Client: The target is the FAD assembly factor SdhE from Alphaproteobacteria: MAGHMNRELLLKEVKYRASYRGTLELDNVCRSLLPHLESLDDAELAAIAELLQQGENHLMSWLVEGGDVPEEWQLQVGLVRHFFKNRDKAVA

The starting minibinder is: NEFIEIFKKIRDGDDDDSIRALKRLADEGFDSGDFREFLREYSDDIDSDEIALIKTSFKAVSRSSSNSTEQKELAIRFLKRIIADILESYEERQ

A model of the two together, with the target as the first chain:
Amino acid sequence: MAGHMNRELLLKEVKYRASYRGTLELDNVCRSLLPHLESLDDAELAAIAELLQQGENHLMSWLVEGGDVPEEWQLQVGLVRHFFKNRDKAVA
Amino acid sequence: NEFIEIFKKIRDGDDDDSIRALKRLADEGFDSGDFREFLREYSDDIDSDEIALIKTSFKAVSRSSSNSTEQKELAIRFLKRIIADILESYEERQ
């Protein structure tokens, strides 16, 4: 039950939260997720959705400004930063 | 190159195989000069963010505590994605 209908709603939520952030810098980093979302499994997508629900100042610190990342977010932040670093390469 | 073989096992193995290969990589040393020189061949920037995620994945799979079967599984999924990109870059440079 939790996987089928939730995935489509979760995809819409993640697309929205990745596309519309409060600063240009954070917007650019989070939009690097968009080409990859369809390839993420449900658990990965849920983990990213949880990250994107954190506060704007935390996300700016972790994703843009190089601040210390709490252990519980290190995997998700690491993946998003990887996608951003490789955004021009990841066409394939 | 032994790091390439380890990376291929991480990418291609099931979760247990990937964990064993990651632990073998840790035994070589994440901060070793040999490993850092190896990673430097692939891109200008791979050595900082990708090493950090590899280290974080090793910590997640090495915990014996009650708090993270989910984190272990997530770590392996994300690690496989990073490793696949590293291997693809390596092959393009060949």
């Amino acid at each position: 039950m939790a996987g089928h209908m939730n995935r489509e709603l979760l995809l819409k939520e993640v697309k929205y939260r990745a596309s519309y952030r409060g600063t240009l810098e954070l917007d650019n980093v989070c939009r690097s997720l968009l080409p990859h979302l369809e390839s993420l499994d449900d658990a990965e997508l849920a983990a990213i959705a949880e990250l994107l629900q954190q506060g704007e100042n935390h996300l700016m610190s972790w994703l843009v400004e190089g601040g210390d990342v709490p252990e519980e977010w290190q995997l998700q932040v690491g993946l998003v930063r990887h996608f951003f670093k490789n955004r021009d390469k990841a066409v394939a | 190159n032994e790091f390439i073989e380890i990376f291929k096992k991480i990418r291609d193995g099931d979760d247990d195989d990937s964990i064993r290969a990651l632990k073998r990589l840790a035994d070589e040393g994440f901060d070793s000069g040999d490993f850092r020189e190896f990673l430097r061949e692939y891109s200008d920037d791979i050595d900082s963010d990708e090493i950090a995620l590899i280290k974080t994945s090793f910590k997640a799979v090495s915990r014996s505590s009650s708090n993270s079967t989910e984190q272990k599984e997530l770590a392996i999924r994300f690690l496989k994605r990073i490793i696949a990109d590293i291997l693809e870059s390596y092959e393009e440079r060949q």

How does it sit?

Consultant: Its fourth and fifth helices lie against a helical face of SdhE. Binder Phe78 rests on target Leu75 and Leu79, and binder Leu53 covers target Gly78. Around them, binder arginines pair with target Asp41, Glu44 and Glu71, while binder acids meet target Arg81, His82 and Lys85. All structures and outcomes here are computed, not measured.

Client: What happens with aspartate in place of the binder's Glu50?

Consultant: Computed binding is about the same, so the start remains the running best. The shorter acid keeps the salt bridge to target Lys85 but no longer reaches target His82, suggesting that this hydrogen bond is dispensable.

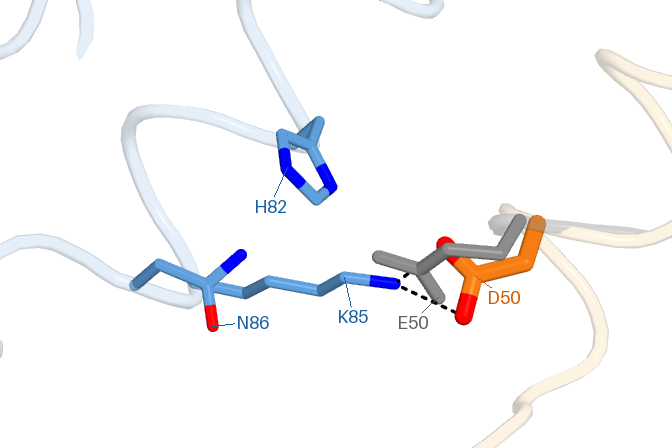
Aspartate (orange) in place of binder Glu50 (gray), with target His82, Lys85 and Asn86 in blue. Only one of the repeated predictions is pictured each time, with dashes for its possible hydrogen bonds; some don't hold up in repeat predictions, and the text doesn't count them.

Client: And lysine in place of Ser57, with proline in place of Asp85?

Consultant: Predicted affinity decreases sharply, and the binder cannot be placed reliably. Proline cannot reproduce Asp85's hydrogen bond to target His82 and may distort the helix, while lysine may crowd target Leu75, which serine only grazes. Either could be responsible.

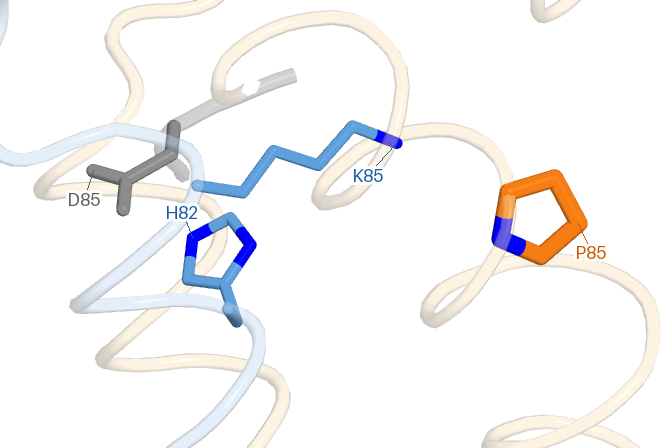
Proline in place of binder Asp85, laid onto the earlier pose, with target His82 and Lys85.

Client: What about isoleucine in place of Glu50, methionine in place of Leu53 and proline in place of Ile82?

Consultant: The modelled interaction gets weaker. Methionine reaches target Leu79 as well as Gly78, and proline still touches target His82, but isoleucine gives up the polar links to target His82 and Lys85. That loss, or proline's strain on the helix, may outweigh the added packing.

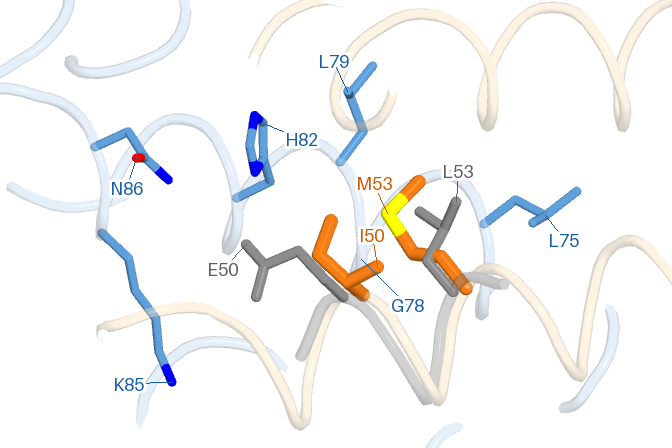
Methionine in place of binder Leu53 and isoleucine in place of Glu50, with target Gly78, Leu79, His82 and Lys85.

Client: How does glycine in place of Leu53 fare?

Consultant: Computed binding goes down a long way. The packing against target Gly78 disappears, and new salt bridges elsewhere do not compensate. Since Gly78 has no side chain, the binder probably has to supply one to fill the space. Glycine may also loosen the binder's helix.

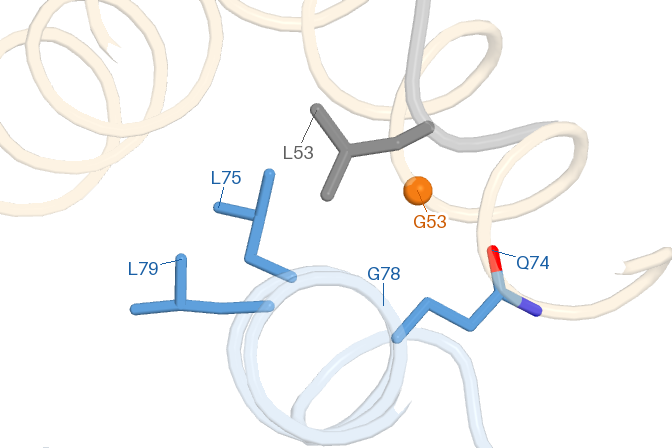
Glycine in place of binder Leu53, with target Gln74, Leu75, Gly78 and Leu79.

Client: And arginine in place of the binder's Gln71?

Consultant: Predicted affinity increases, making this design the running best. Glutamine only brushes target Glu72 and Leu75, whereas arginine lies against both and hydrogen-bonds to the backbone of target Glu71. A long, positive side chain seems well suited to this acidic edge.

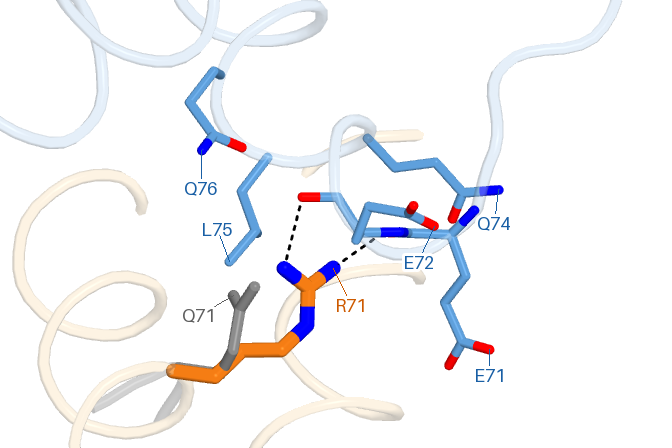
Arginine in place of binder Gln71, with target Glu71, Glu72 and Leu75.

Client: What does arginine in place of Asp15 do?

Consultant: It is predicted to be harmless, but brings no gain and is not kept. The position is on the binder's second helix, where neither side chain makes lasting contact with the target.

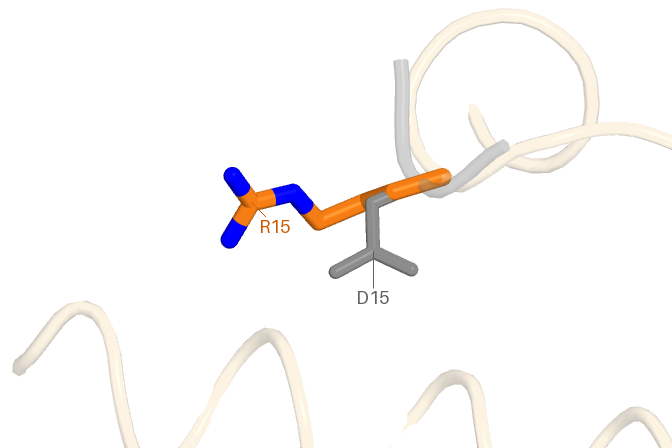
Arginine in place of binder Asp15, with no target residue near enough to draw.

Client: Suppose we have phenylalanine in place of Glu50, asparagine in place of Arg63 and glutamate in place of Ile82?

Consultant: The modelled interaction gets much weaker. The new glutamate hydrogen-bonds to target His82, but the swaps at 50 and 63 remove salt bridges to target Lys85 and Glu71, and binder Leu53 leaves target Gly78. Losing charge pairs at both ends of the fourth helix may unseat it.

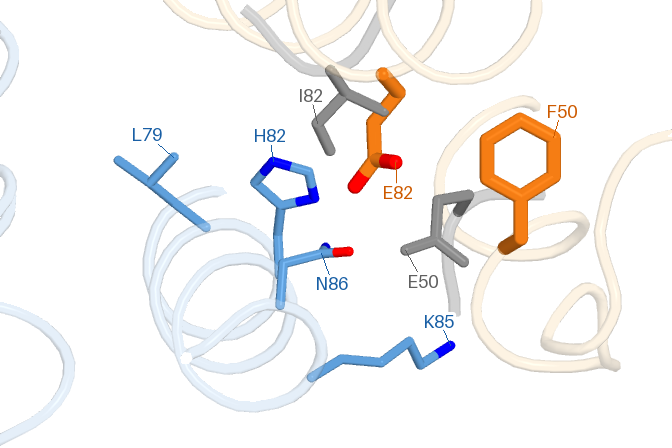
Phenylalanine in place of binder Glu50 and glutamate in place of Ile82, with target Leu79, His82 and Lys85.

Client: What about glutamate in place of Asp49, asparagine in place of Leu53 and valine in place of Ala60?

Consultant: Computed binding goes up, and all three swaps join the running best. Glutamate keeps the salt bridge to target Arg81, though not to Lys85, and asparagine still covers target Gly78. Valine reaches target Leu75, which alanine does not steadily touch. That hydrophobic contact is a plausible contributor, but hydrogen bonds to target Gln74 and Gln76 also appear elsewhere, and no single swap can take the credit.

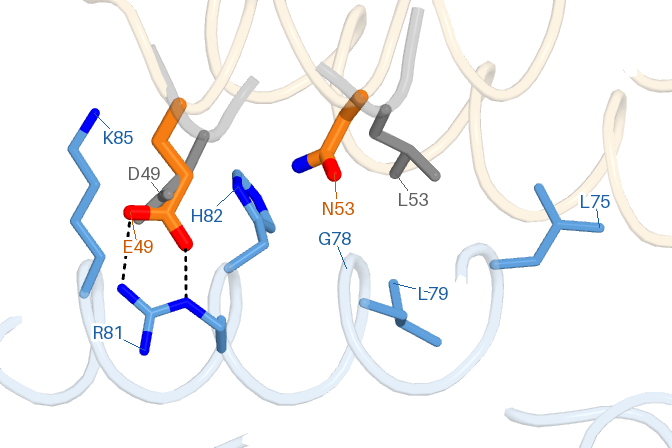
Asparagine in place of binder Leu53 and glutamate in place of Asp49, with target Gly78, Arg81 and Lys85.

Client: And asparagine in place of Arg63, tyrosine in place of Asn67 and isoleucine in place of Phe78?

Consultant: Together they are predicted to be harmful. Target Glu71 loses its salt bridge with binder Arg63, though it gains a hydrogen bond from the tyrosine. Isoleucine keeps target Leu75 and Leu79 but misses Glu44 and Gln76, so it may be too small to replace the ring.

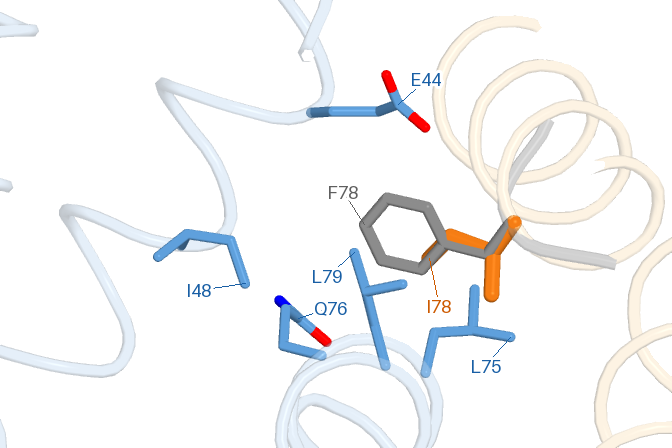
Isoleucine in place of binder Phe78, with target Glu44, Leu75, Gln76 and Leu79.

Client: How about arginine in place of Ser66?

Consultant: Predicted affinity holds level, and the running best stands. This loop position goes from no lasting contact to a salt bridge with target Glu71. That acid already pairs with binder Arg63, so another partner may add little.

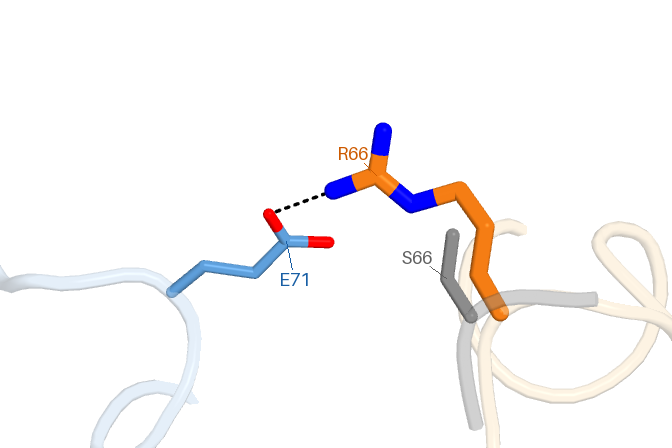
Arginine in place of binder Ser66, with target Glu71.

Client: And leucine in place of Ser57?

Consultant: Computed binding goes down steeply. Like serine, leucine only skims target Leu75, while binder Thr56 loses its packing there and binder Lys59 loses its hydrogen bond to target Gln74. The extra bulk probably disturbs how the helix sits.

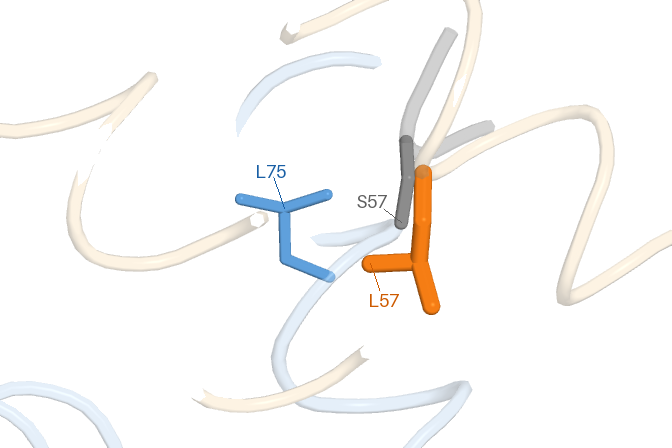
Leucine in place of binder Ser57, with target Leu75.

Client: What comes of arginine in place of Glu49, glutamine in place of Asn53 and arginine in place of Phe78?

Consultant: Predicted affinity decreases greatly. No dependable bound arrangement emerges, so only the old contacts offer clues. Arginine at 49 would face target Arg81 with a like charge, and arginine at 78 would put a charge on target Leu75 and Leu79. Glutamine's effect cannot be separated from these.

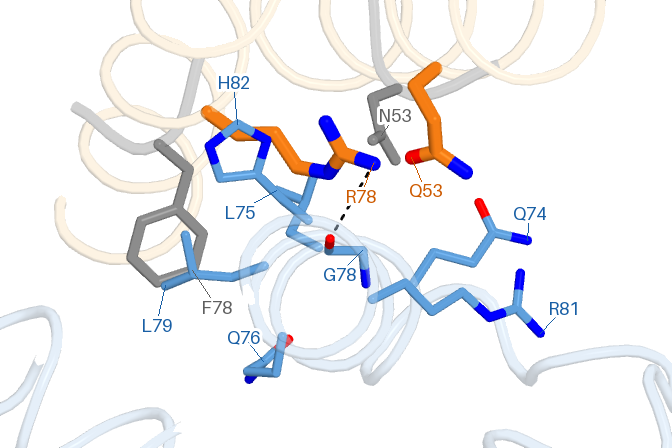
Arginine in place of binder Phe78 and glutamine in place of Asn53, with target Leu75, Gly78 and Leu79.

Client: And glutamate in place of Asp47, glutamate in place of Leu74 and isoleucine in place of the binder's Arg81?

Consultant: That design is predicted to be very harmful. Binder position 47 loses its salt bridge to target Lys85, and position 74 leaves target Glu44 and Ala47 for Leu75. Isoleucine at 81 still packs, but cannot make arginine's hydrogen bonds to target Ser39 or its salt bridge to Glu44. Any of these losses could matter.

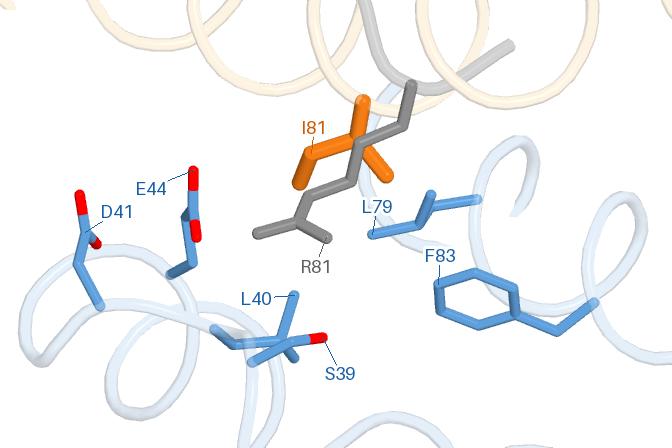
Isoleucine in place of binder Arg81, with target Ser39, Glu44, Leu79 and Phe83.

Client: What about lysine in place of Arg63?

Consultant: The modelled interaction is essentially unchanged, and arginine stays. Lysine preserves the salt bridge with target Glu71, suggesting that either positive side chain serves.

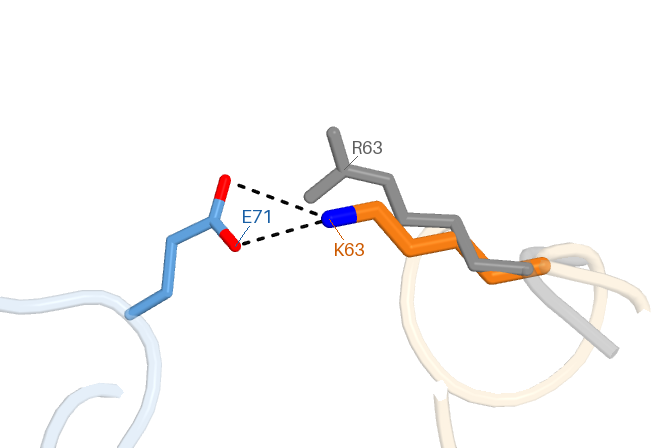
Lysine in place of binder Arg63, with target Glu71.

Client: And arginine in place of Asp15 together with aspartate in place of Glu50?

Consultant: The modelled interaction gets stronger, so both swaps enter the running best. The contacts do not explain it: binder position 15 stays clear of the target, and position 50 pairs with target Lys85 before and after. Each swap alone makes little difference in an earlier design, so the pairing or the changed background may matter.

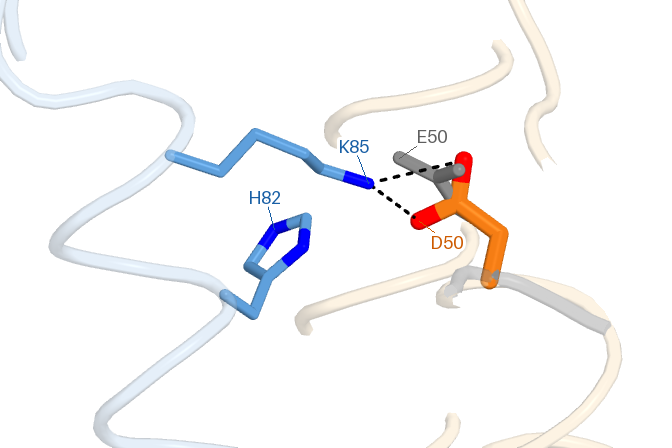
Aspartate in place of binder Glu50, with target His82 and Lys85.

Client: How about tyrosine in place of Glu49, arginine in place of Lys59 and leucine in place of Phe78?

Consultant: Computed binding goes far down. Tyrosine leans on target Arg81 without a salt bridge, and arginine keeps the hydrogen bond to target Gln74 but loses the pairing with Glu71. Leucine touches target Leu75, Gly78 and Leu79 but, like isoleucine, misses Glu44 and Gln76. Lost charge pairs and the missing ring may both contribute.

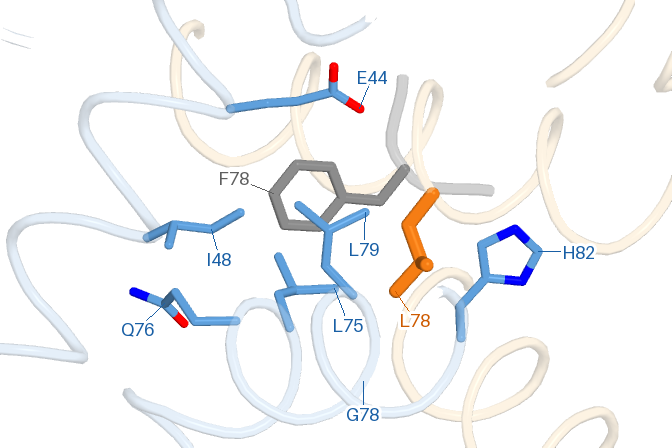
Leucine in place of binder Phe78, with target Glu44, Leu75, Gln76, Gly78 and Leu79.

Client: And isoleucine in place of Leu74, with tyrosine in place of Ala75?

Consultant: The pair is predicted to be strongly harmful. Isoleucine meets target Ala43 instead of Glu44 and Ala47. Tyrosine touches target Leu75 as alanine does, but binder Thr56 and Val60 lose their hold on that leucine. The large ring may wedge the fourth helix away, though neither swap is tested alone.

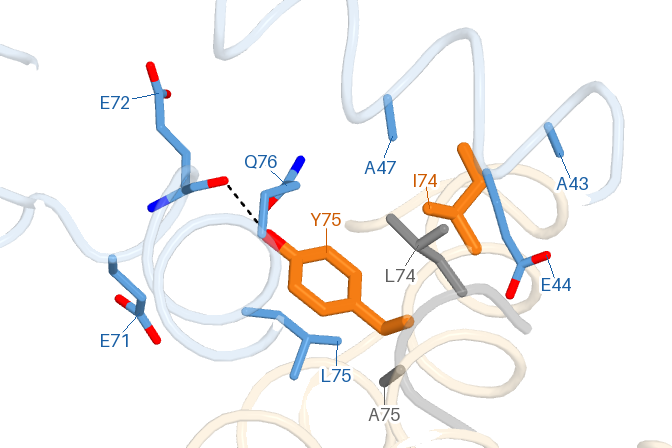
Isoleucine in place of binder Leu74 and tyrosine in place of Ala75, with target Ala43, Glu44, Ala47 and Leu75.

Client: Which design is best overall?

Consultant: The one carrying Arg15, Glu49, Asp50, Asn53, Val60 and Arg71. Its computed binding is far above the start's, and its interface is predicted with confidence. Its sequence is: NEFIEIFKKIRDGDRDDSIRALKRLADEGFDSGDFREFLREYSDDIDSEDIANIKTSFKVVSRSSSNSTERKELAIRFLKRIIADILESYEERQ

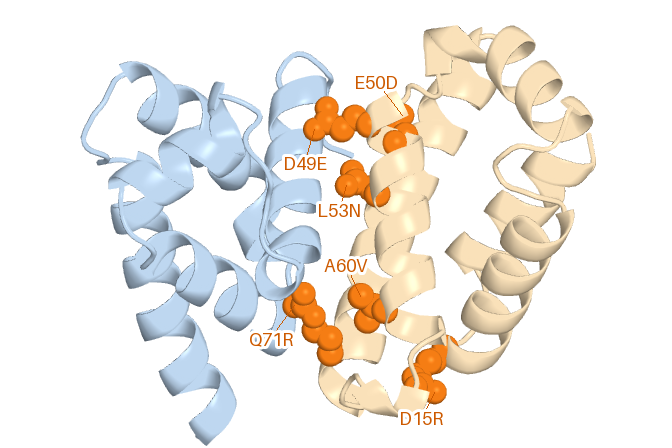
The final complex, with the target pale blue, the binder pale orange and side chains that differ from the start as orange spheres.

Client: So what does this target want from a binder?

Consultant: The predictions favor a close fit around target Leu75, Gly78 and Leu79. On the binder, that means phenylalanine at 78, modest side chains such as Thr56, Val60 and Ala75 around target Leu75, and leucine or asparagine at 53 to cover target Gly78. Binder Leu74 extends the packing to target Glu44 and Ala47, while binder Ile82 and Asp85 hold target His82.

They also favor matching charges around that patch. Arginine at binder position 71, reaching the target backbone, is the one gain traced to a single swap. Positive residues at 59 and 63 face target Glu71, arginines at 77 and 81 face target Ser39, Asp41 and Glu44, and acids at 47, 49 and 50 face target Arg81 and Lys85.

The clearest things to avoid are glycine at binder position 53 and bulk at 57. With less certainty, because the swaps come in groups, the predictions also disfavor prolines in the fifth helix, a large ring at 75, replacing Phe78 or Leu74, and stripping away the surrounding salt bridges.